Engineer: The target is an SHSP domain-containing protein from the Parcubacteria group.

Target sequence: MPDYSLEFLRPESHSEIPWLTRSDEGELAVDVYETDKAIFVKTAIAGVKPENLSLSLTHDMLTIKGKRYDEETEKRNYLCQECHWGAFSRTIILPAEINVTKAEAIFRGGILSIKLPKTKGGNIKLKVEED

Starting minibinder: SEELREILTRELNARYGAEFTFRFLDIILHEPDEPEPDLLLNTFISLKGEDDPPITVRVLLPADMTLDEIIEEVMDEVREAIEEYRRQ

This is the structural model for those sequences.
Amino acid sequence: MPDYSLEFLRPESHSEIPWLTRSDEGELAVDVYETDKAIFVKTAIAGVKPENLSLSLTHDMLTIKGKRYDEETEKRNYLCQECHWGAFSRTIILPAEINVTKAEAIFRGGILSIKLPKTKGGNIKLKVEED
Amino acid sequence: SEELREILTRELNARYGAEFTFRFLDIILHEPDEPEPDLLLNTFISLKGEDDPPITVRVLLPADMTLDEIIEEVMDEVREAIEEYRRQ
């Protein structure tokens, strides 16, 4: 990770890497997978309360927005900054049309899991236990 | 929706706060022809002292519901879910 205070070197023979701390809105990392009957979206939201999340859903798109607070205010010189503090979002274009009113959300162990049943398909295969 | 969350939190804690904690997650349902979106309200109900909720209640709230109707519907659904949980 380049440090702005160390711009005396320029790596001309390498591909450029954009500065990673340039957005006031970070991109939320997600896992997306599907079955015949549903699309699943999982994201680790450690440090984010569910009430600080905003989810928006259409029949082909899911947007997750939120804010992760960094309470430390001491002046700092970053040596590596890969965690995002502040606002974050992710928009996911879904590979199939879904029934928005059947969406399910599960929050466990700091992981938000969203189940999006498809509008066409067979029975949901399931094992019903406590979460 | 801050007003809704405040009211629901107060009402649910008054009735169930000795045993349960409540957290909410809104999913805003956008339809192309609708001027106001419907809301899918998820209520995560945990035993006090535990993080993972054994009960999740989801209630579809059409855009034209009044605040009083929303509160009644959510309180009814939560009551039913808690009663079902206790019968297990």

Analyst: Every structure and binding effect discussed here is computed, not measured.

Engineer: Should the binder swap isoleucine 28 to glutamate be considered a gain-of-binding variant?

Analyst: No, it is predicted to lose heavily against the starting design, our template. Ile28, in the binder's first strand, pairs with the backbone of target Leu55 and Leu57. With glutamate, no reliable complex emerges, although those hydrogen bonds need no particular side chain.

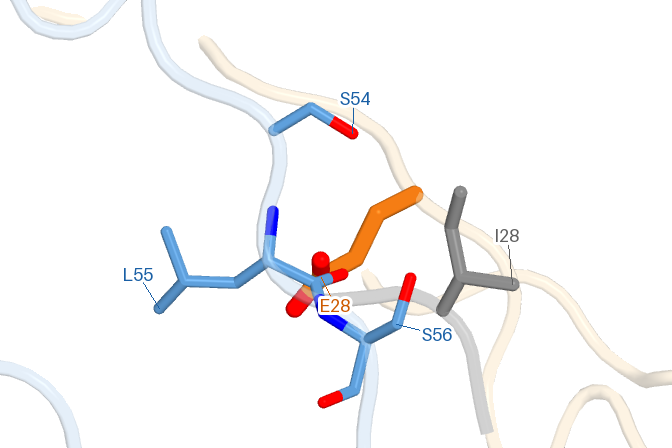
Isoleucine 28 to glutamate, overlaid on the template's pose near target Ser54, Leu55 and Ser56, with the old side chain gray, the new orange and the target blue. The close-ups each come from a single predicted structure, whose polar contacts are dashed; a bond that most other predictions lack is treated as absent in the text.

Engineer: Is proline 32 to serine, with leucine 40 to phenylalanine, deleterious to binding?

Analyst: Yes, it is predicted to be deleterious. The binder's loop loses Pro32's contact with target His59. In the second strand, Phe40 keeps target Ala103 and reaches Thr101, but binder Arg58 and Leu60 let go of that threonine. The ring may crowd them, though either swap could be responsible.

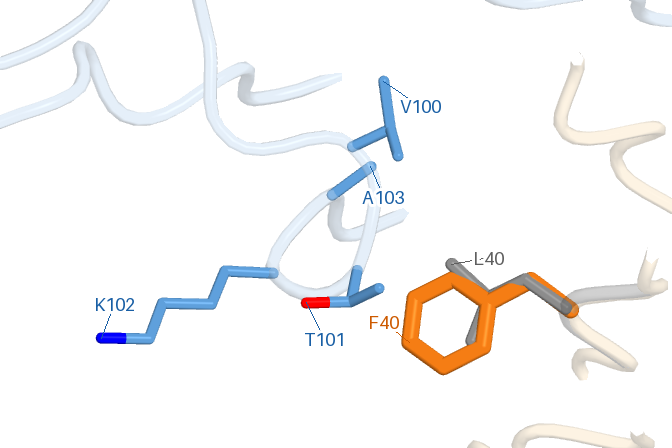
Leucine 40 to phenylalanine beside target Val100, Thr101, Lys102 and Ala103.

Engineer: Is phenylalanine 24 to methionine, with proline 32 to threonine, expected to keep, gain or lose binding?

Analyst: It is likely to lose a great deal, with no dependable placement on the target. Binder Phe24 only grazed target Pro50 and Glu51, while Pro32 rested against His59. Both trials replacing this proline suffer, so its rigidity may help, but neither isolates it.

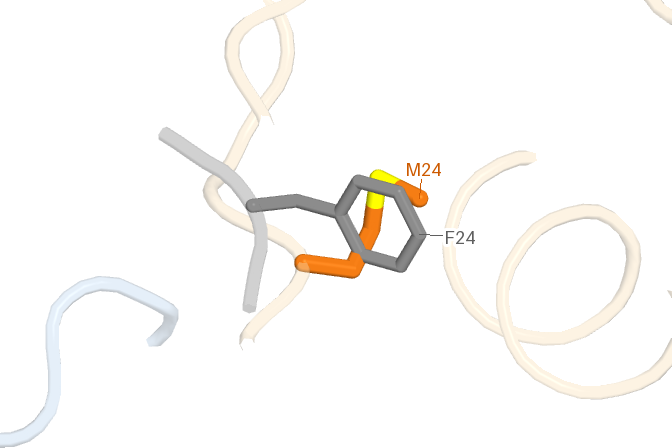
Phenylalanine 24 to methionine, overlaid on the template's pose, with no target residue close enough to draw.

Engineer: What would you anticipate from arginine 23 to histidine?

Analyst: A predicted improvement, making this the template. In the first strand, Arg23 lay against target Pro50 and Phe107. His23 keeps Pro50 and trades Phe107 for contact and a hydrogen bond with Glu51. Binder Phe24 and Asp26 also gain backbone bonds to target Glu51 and Leu55, respectively, suggesting that the compact ring lets the strands pair more fully.

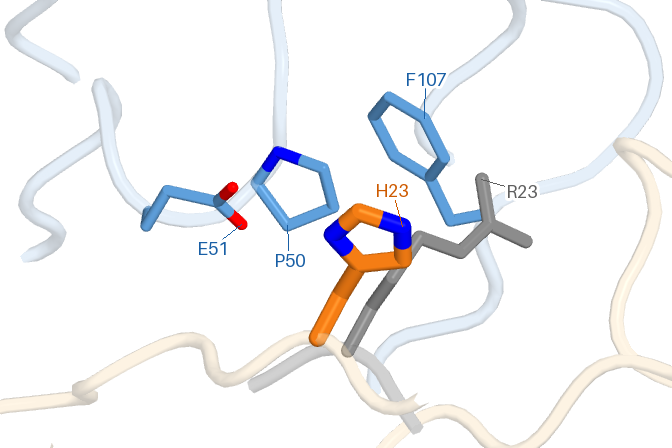
Arginine 23 to histidine among target Pro50, Glu51 and Phe107.

Engineer: Does isoleucine 28 to glutamate, with histidine 30 to glutamate, hold the target more tightly?

Analyst: Seemingly not; its modelled grip loosens drastically. Both binder positions bonded to the backbone of target Leu57, and His30, just past the strand, also touched Ser56. No trustworthy arrangement remains, echoing the earlier result with Glu28.

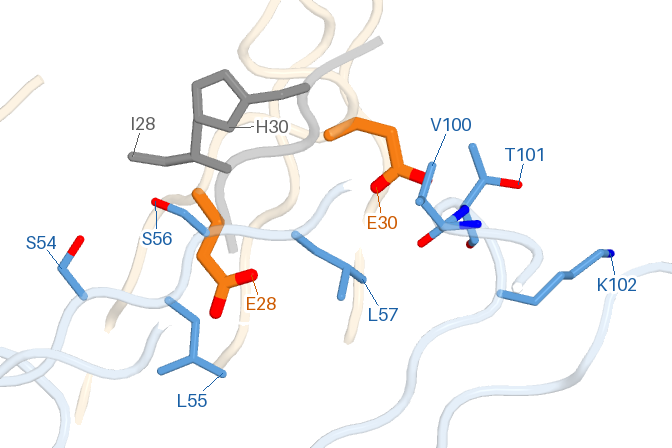
Isoleucine 28 and histidine 30 to glutamate, overlaid on the template's pose near target Ser54 to Leu57 and Val100 to Lys102.

Engineer: Should isoleucine 28 to glutamate, with leucine 29 to valine, count as a gain?

Analyst: No, the predicted loss is large. Besides the pairing at Ile28, the template has Leu29 nestled against target Leu57, Val100 and Thr101. The variant finds no convincing position, so I cannot trace which contacts give way.

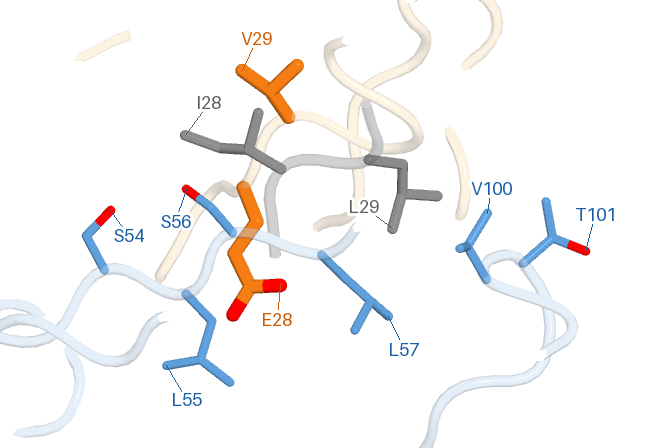
Isoleucine 28 to glutamate and leucine 29 to valine, overlaid on the template's pose near target Ser54 to Leu57, Val100 and Thr101.

Engineer: Is isoleucine 28 to glutamate, with asparagine 42 to phenylalanine, deleterious?

Analyst: No, it is predicted to be advantageous, and both swaps enter the template. Glu28 retains the backbone pairing and touches target Ser56. In the second strand, Asn42 merely brushed target Ala105, whereas Phe42 covers Glu104 and Ala105. Binder Asp52 gains a salt bridge to target Arg108, and binder Arg58 shifts from Glu104 to Lys102. Binder Asp26 loses its backbone bond, and His30 leaves target Ser56.

Given Glu28's history, the added aromatic packing is a plausible explanation, but Phe42 is never tried alone.

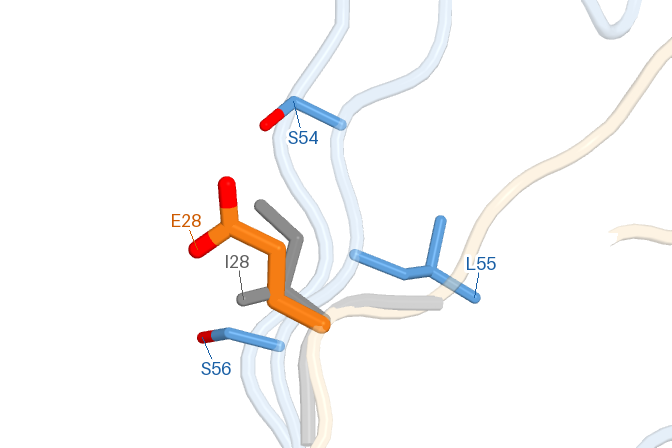
Isoleucine 28 to glutamate alongside target Ser54, Leu55 and Ser56.

Engineer: Would leucine 25 to valine keep, gain or lose binding?

Analyst: It is likely to lose binding. From the first strand, Leu25 reaches a hydrophobic cluster of target Leu53, Leu55 and Leu112. Val25 touches only Pro50, apparently too short to fill that space.

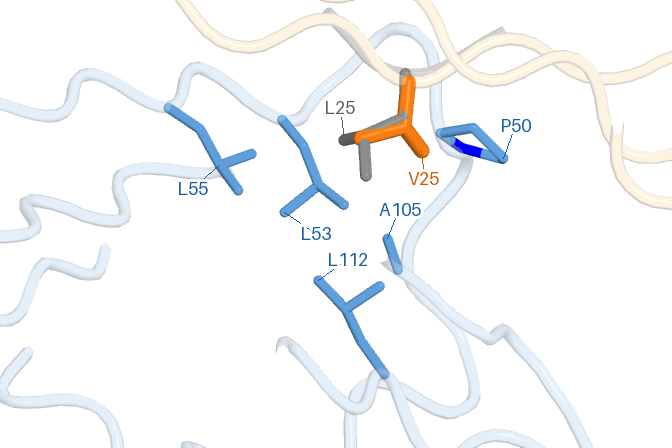
Leucine 25 to valine amid target Pro50, Leu53, Leu55, Ala105 and Leu112.

Engineer: What do you anticipate for phenylalanine 24 to valine with histidine 30 to isoleucine?

Analyst: A steep predicted decline, with no credible docking. These binder residues held opposite ends of the strand pairing, bonding to the backbone of target Glu51 and Leu57, respectively. Branching near the backbone might disturb the local shape, but the contacts don't establish a cause.

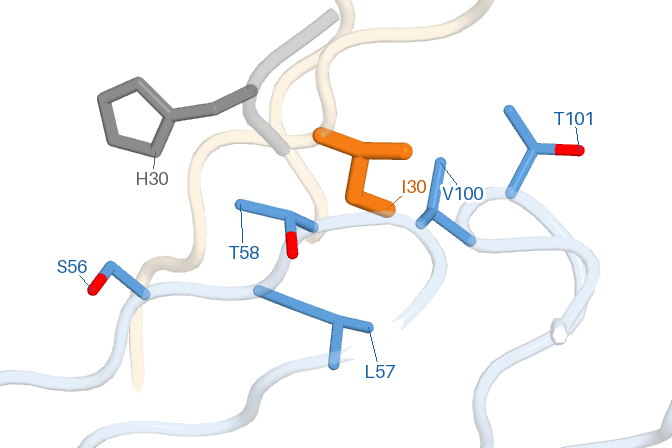
Histidine 30 to isoleucine, overlaid on the template's pose near target Ser56, Leu57, Thr58, Val100 and Thr101.

Engineer: Does leucine 29 to valine alone tighten the hold?

Analyst: Seemingly not; the computed grip stays similar, so the template keeps leucine. Val29 retains target Val100 but gives up Leu57 and Thr101, while binder His30 gains a hydrogen bond to target Ser56, perhaps compensating. Shortening appears better tolerated here than at position 25.

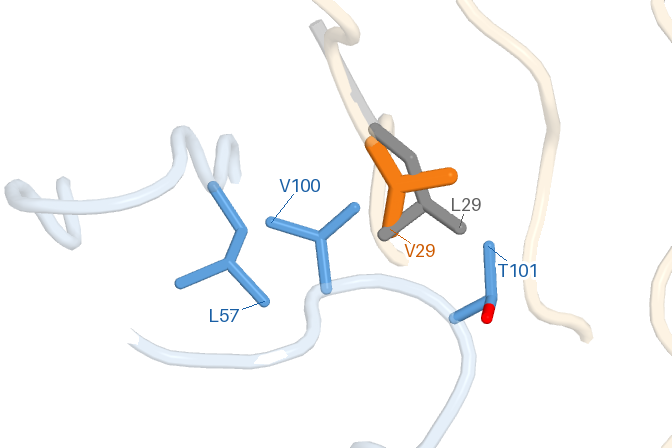
Leucine 29 to valine facing target Leu57, Val100 and Thr101.

Engineer: Is aspartate 26 to glutamate, with leucine 29 to glutamate, a gain-of-binding variant?

Analyst: No, predicted binding falls sharply. Binder position 26 stays marginal, skimming target Leu55. Glu29 keeps only Val100, and binder Phe42 adds target Ala103. Valine gave up the same contacts harmlessly, so I suspect the charge against a largely hydrophobic patch, though the swaps aren't separated.

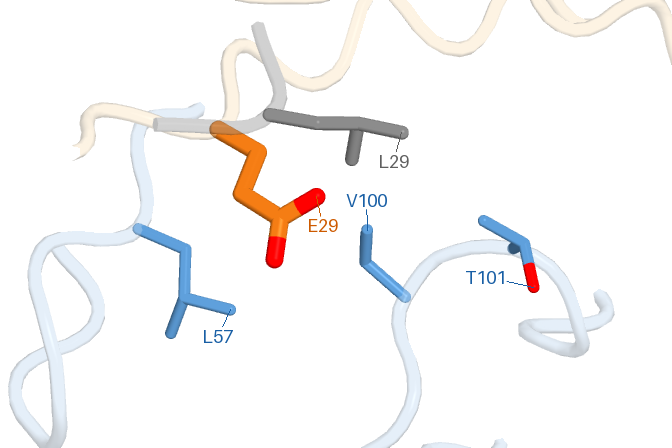
Leucine 29 to glutamate facing target Leu57, Val100 and Thr101.

Engineer: Is histidine 30 to glutamate, with aspartate 51 to glutamate, harmful to binding?

Analyst: No, it is predicted to be neutral, and the template stands. Glu30 preserves the backbone bond to target Leu57 and adds contact with Ser56. The binder's loop position 51 has no lasting contact with either side chain.

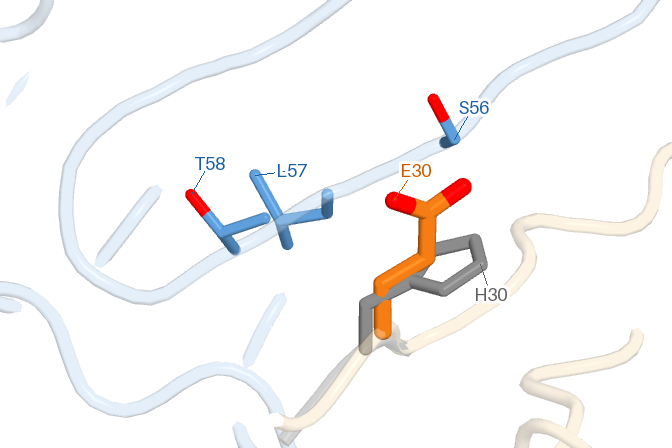
Histidine 30 to glutamate near target Ser56, Leu57 and Thr58.

Engineer: And is histidine 30 to glutamate by itself expected to keep, gain or lose binding?

Analyst: It is likely to keep it, without displacing the template. Glu30 again engages target Ser56 and Leu57. Binder Asp52 loses its salt bridge to target Arg108, and binder Arg58 leaves Lys102, suggesting that neither interaction is decisive.

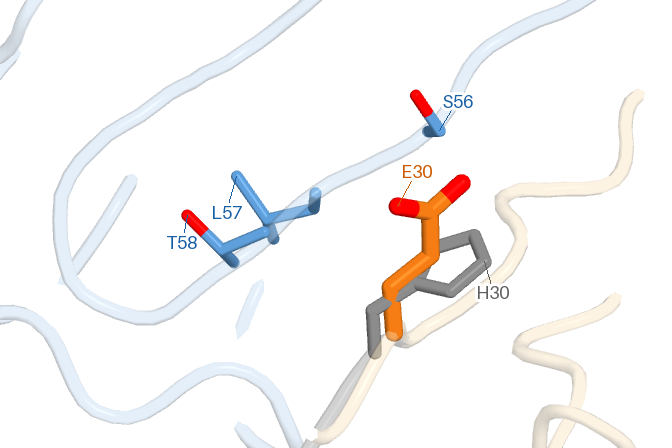
Histidine 30 to glutamate as a single swap, beside target Ser56, Leu57 and Thr58.

Engineer: What would you expect from leucine 29 to valine with proline 54 to alanine?

Analyst: Essentially no change in predicted binding, so neither is kept. Val29 again holds just target Val100, and binder His30 bonds to Ser56. The binder's loop position 54 has no consistent contact as proline or alanine.

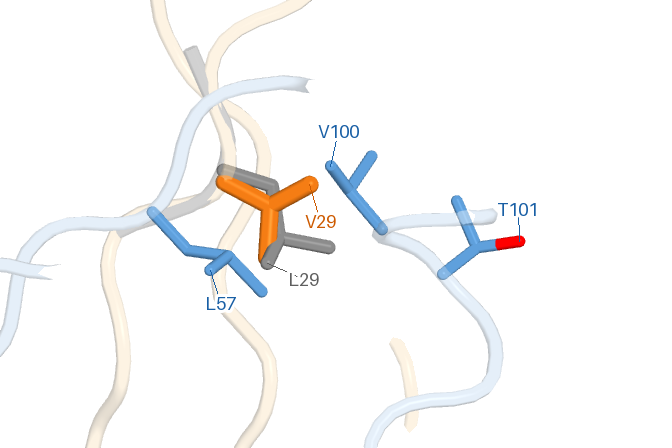
Leucine 29 to valine near target Leu57, Val100 and Thr101.

Engineer: Does glutamate 28 to valine, with phenylalanine 42 to leucine, hold on more tightly?

Analyst: Seemingly not; the modelled grip weakens greatly, leaving no reliable complex. Glu28 lay along target Leu55, Ser56 and Leu57, and Phe42 covered Glu104 and Ala105. This fits a role for the flat aromatic ring, although valine could contribute to the loss.

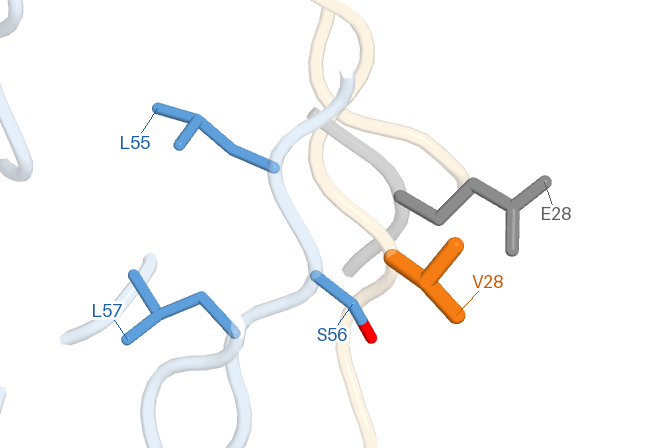
Glutamate 28 to valine alongside target Leu55, Ser56 and Leu57.

Engineer: Should leucine 40 to tyrosine be considered a gain?

Analyst: No, it is predicted to lose binding. Tyr40 leaves target Ala103 to lean on Thr101 and hydrogen-bond to its backbone. Meanwhile binder Leu29 loses Thr101, and binder Arg58 loses both its bond there and its contact with Lys102. As with phenylalanine, a ring here seems to displace useful neighbours.

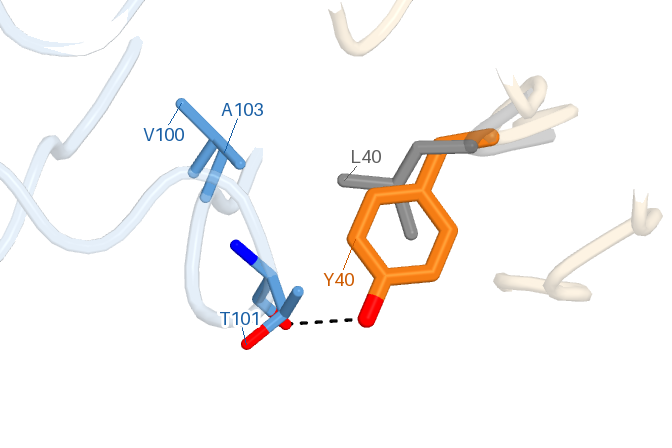
Leucine 40 to tyrosine beside target Val100, Thr101 and Ala103.

Engineer: Is phenylalanine 44 to isoleucine deleterious?

Analyst: Yes, according to the prediction. From the second strand, Phe44 presses against target Ile106 and Phe107; Ile44 scarcely reaches Phe107. Binder His23 and Phe24 lose their hydrogen bonds to target Glu51, and binder Asp52 stops packing against Arg108, although His30 regains target Ser56. The ring probably steadies this whole end of the interface.

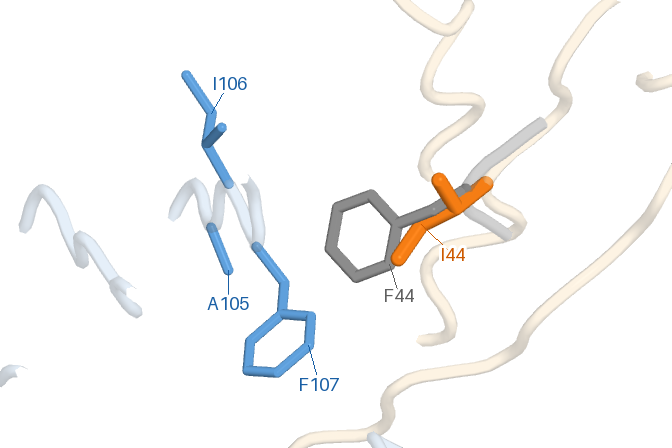
Phenylalanine 44 to isoleucine opposite target Ala105, Ile106 and Phe107.

Engineer: Will glutamate 31 to serine keep, gain or lose binding?

Analyst: It is likely to keep it, and the template is unchanged. The shorter serine drops this binder loop's hydrogen bond to target His59, while binder His30 picks up Ser56. That peripheral bond appears dispensable.

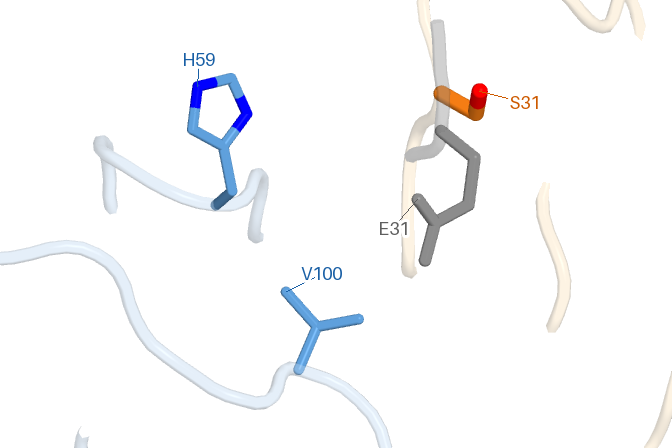
Glutamate 31 to serine near target His59 and Val100.

Engineer: What outcome do you anticipate for leucine 25 to tryptophan with leucine 29 to isoleucine?

Analyst: A large predicted decline. Trp25 keeps target Leu53 but exchanges Leu55 and Leu112 for Ile45, Pro50 and Phe107. Ile29 retains only Val100. Binder Arg5, in the first helix, moves from target Glu51 to Pro50, which binder His23 vacates. Since valine at 29 was tolerated, I suspect tryptophan is too bulky for the leucine cluster, though it isn't tested alone.

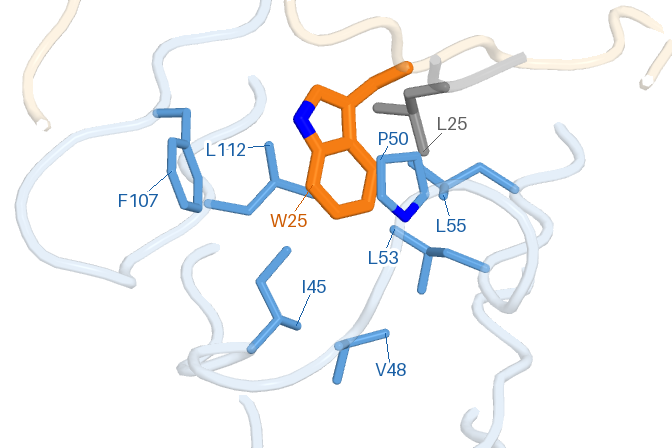
Leucine 25 to tryptophan among target Ile45, Val48, Pro50, Leu53, Leu55, Phe107 and Leu112.

Engineer: Which design comes out best overall?

Analyst: The template carrying arginine 23 to histidine, isoleucine 28 to glutamate and asparagine 42 to phenylalanine. Its predicted binding is far better than the start's, with a confidently modelled interface.

Final sequence: SEELREILTRELNARYGAEFTFHFLDIELHEPDEPEPDLLLFTFISLKGEDDPPITVRVLLPADMTLDEIIEEVMDEVREAIEEYRRQ

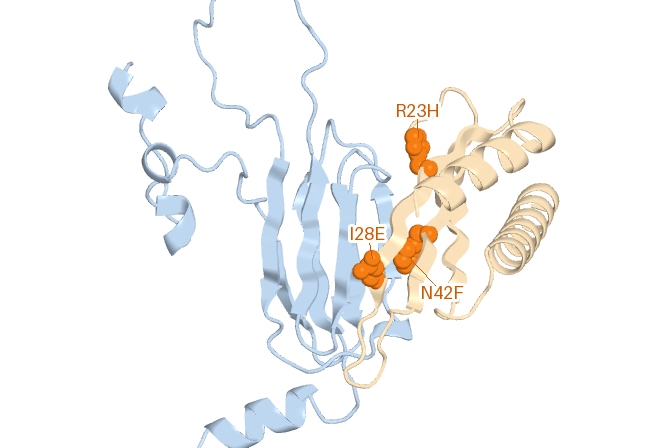
The final complex, with the target pale blue, the binder pale orange and side chains that differ from the start as orange spheres.

Engineer: What does this target want from a binder?

Analyst: The predictions favor a strand pairing with the target's backbone at Glu51, Leu55 and Leu57, through binder positions 24, 28 and 30. Along it, they favor histidine at 23 to bond with target Glu51, leucine at 25 to fill the target's leucine cluster, and leucine or valine at 29 against target Val100.

On the binder's second strand, they favor phenylalanine at 42 and 44, covering target Glu104 to Phe107, and leucine at 40, leaving binder Arg58 room to bond to the backbone of target Thr101 and Ala103. Glu28 is favored only alongside Phe42. Binder loop positions 30, 31, 51 and 54 tolerate some change.

The predictions argue against valine at 25, isoleucine at 44 and aromatic rings at 40. Less certainly, because these swaps came in pairs, they discourage tryptophan at 25, a charge at 29 and replacing Pro32.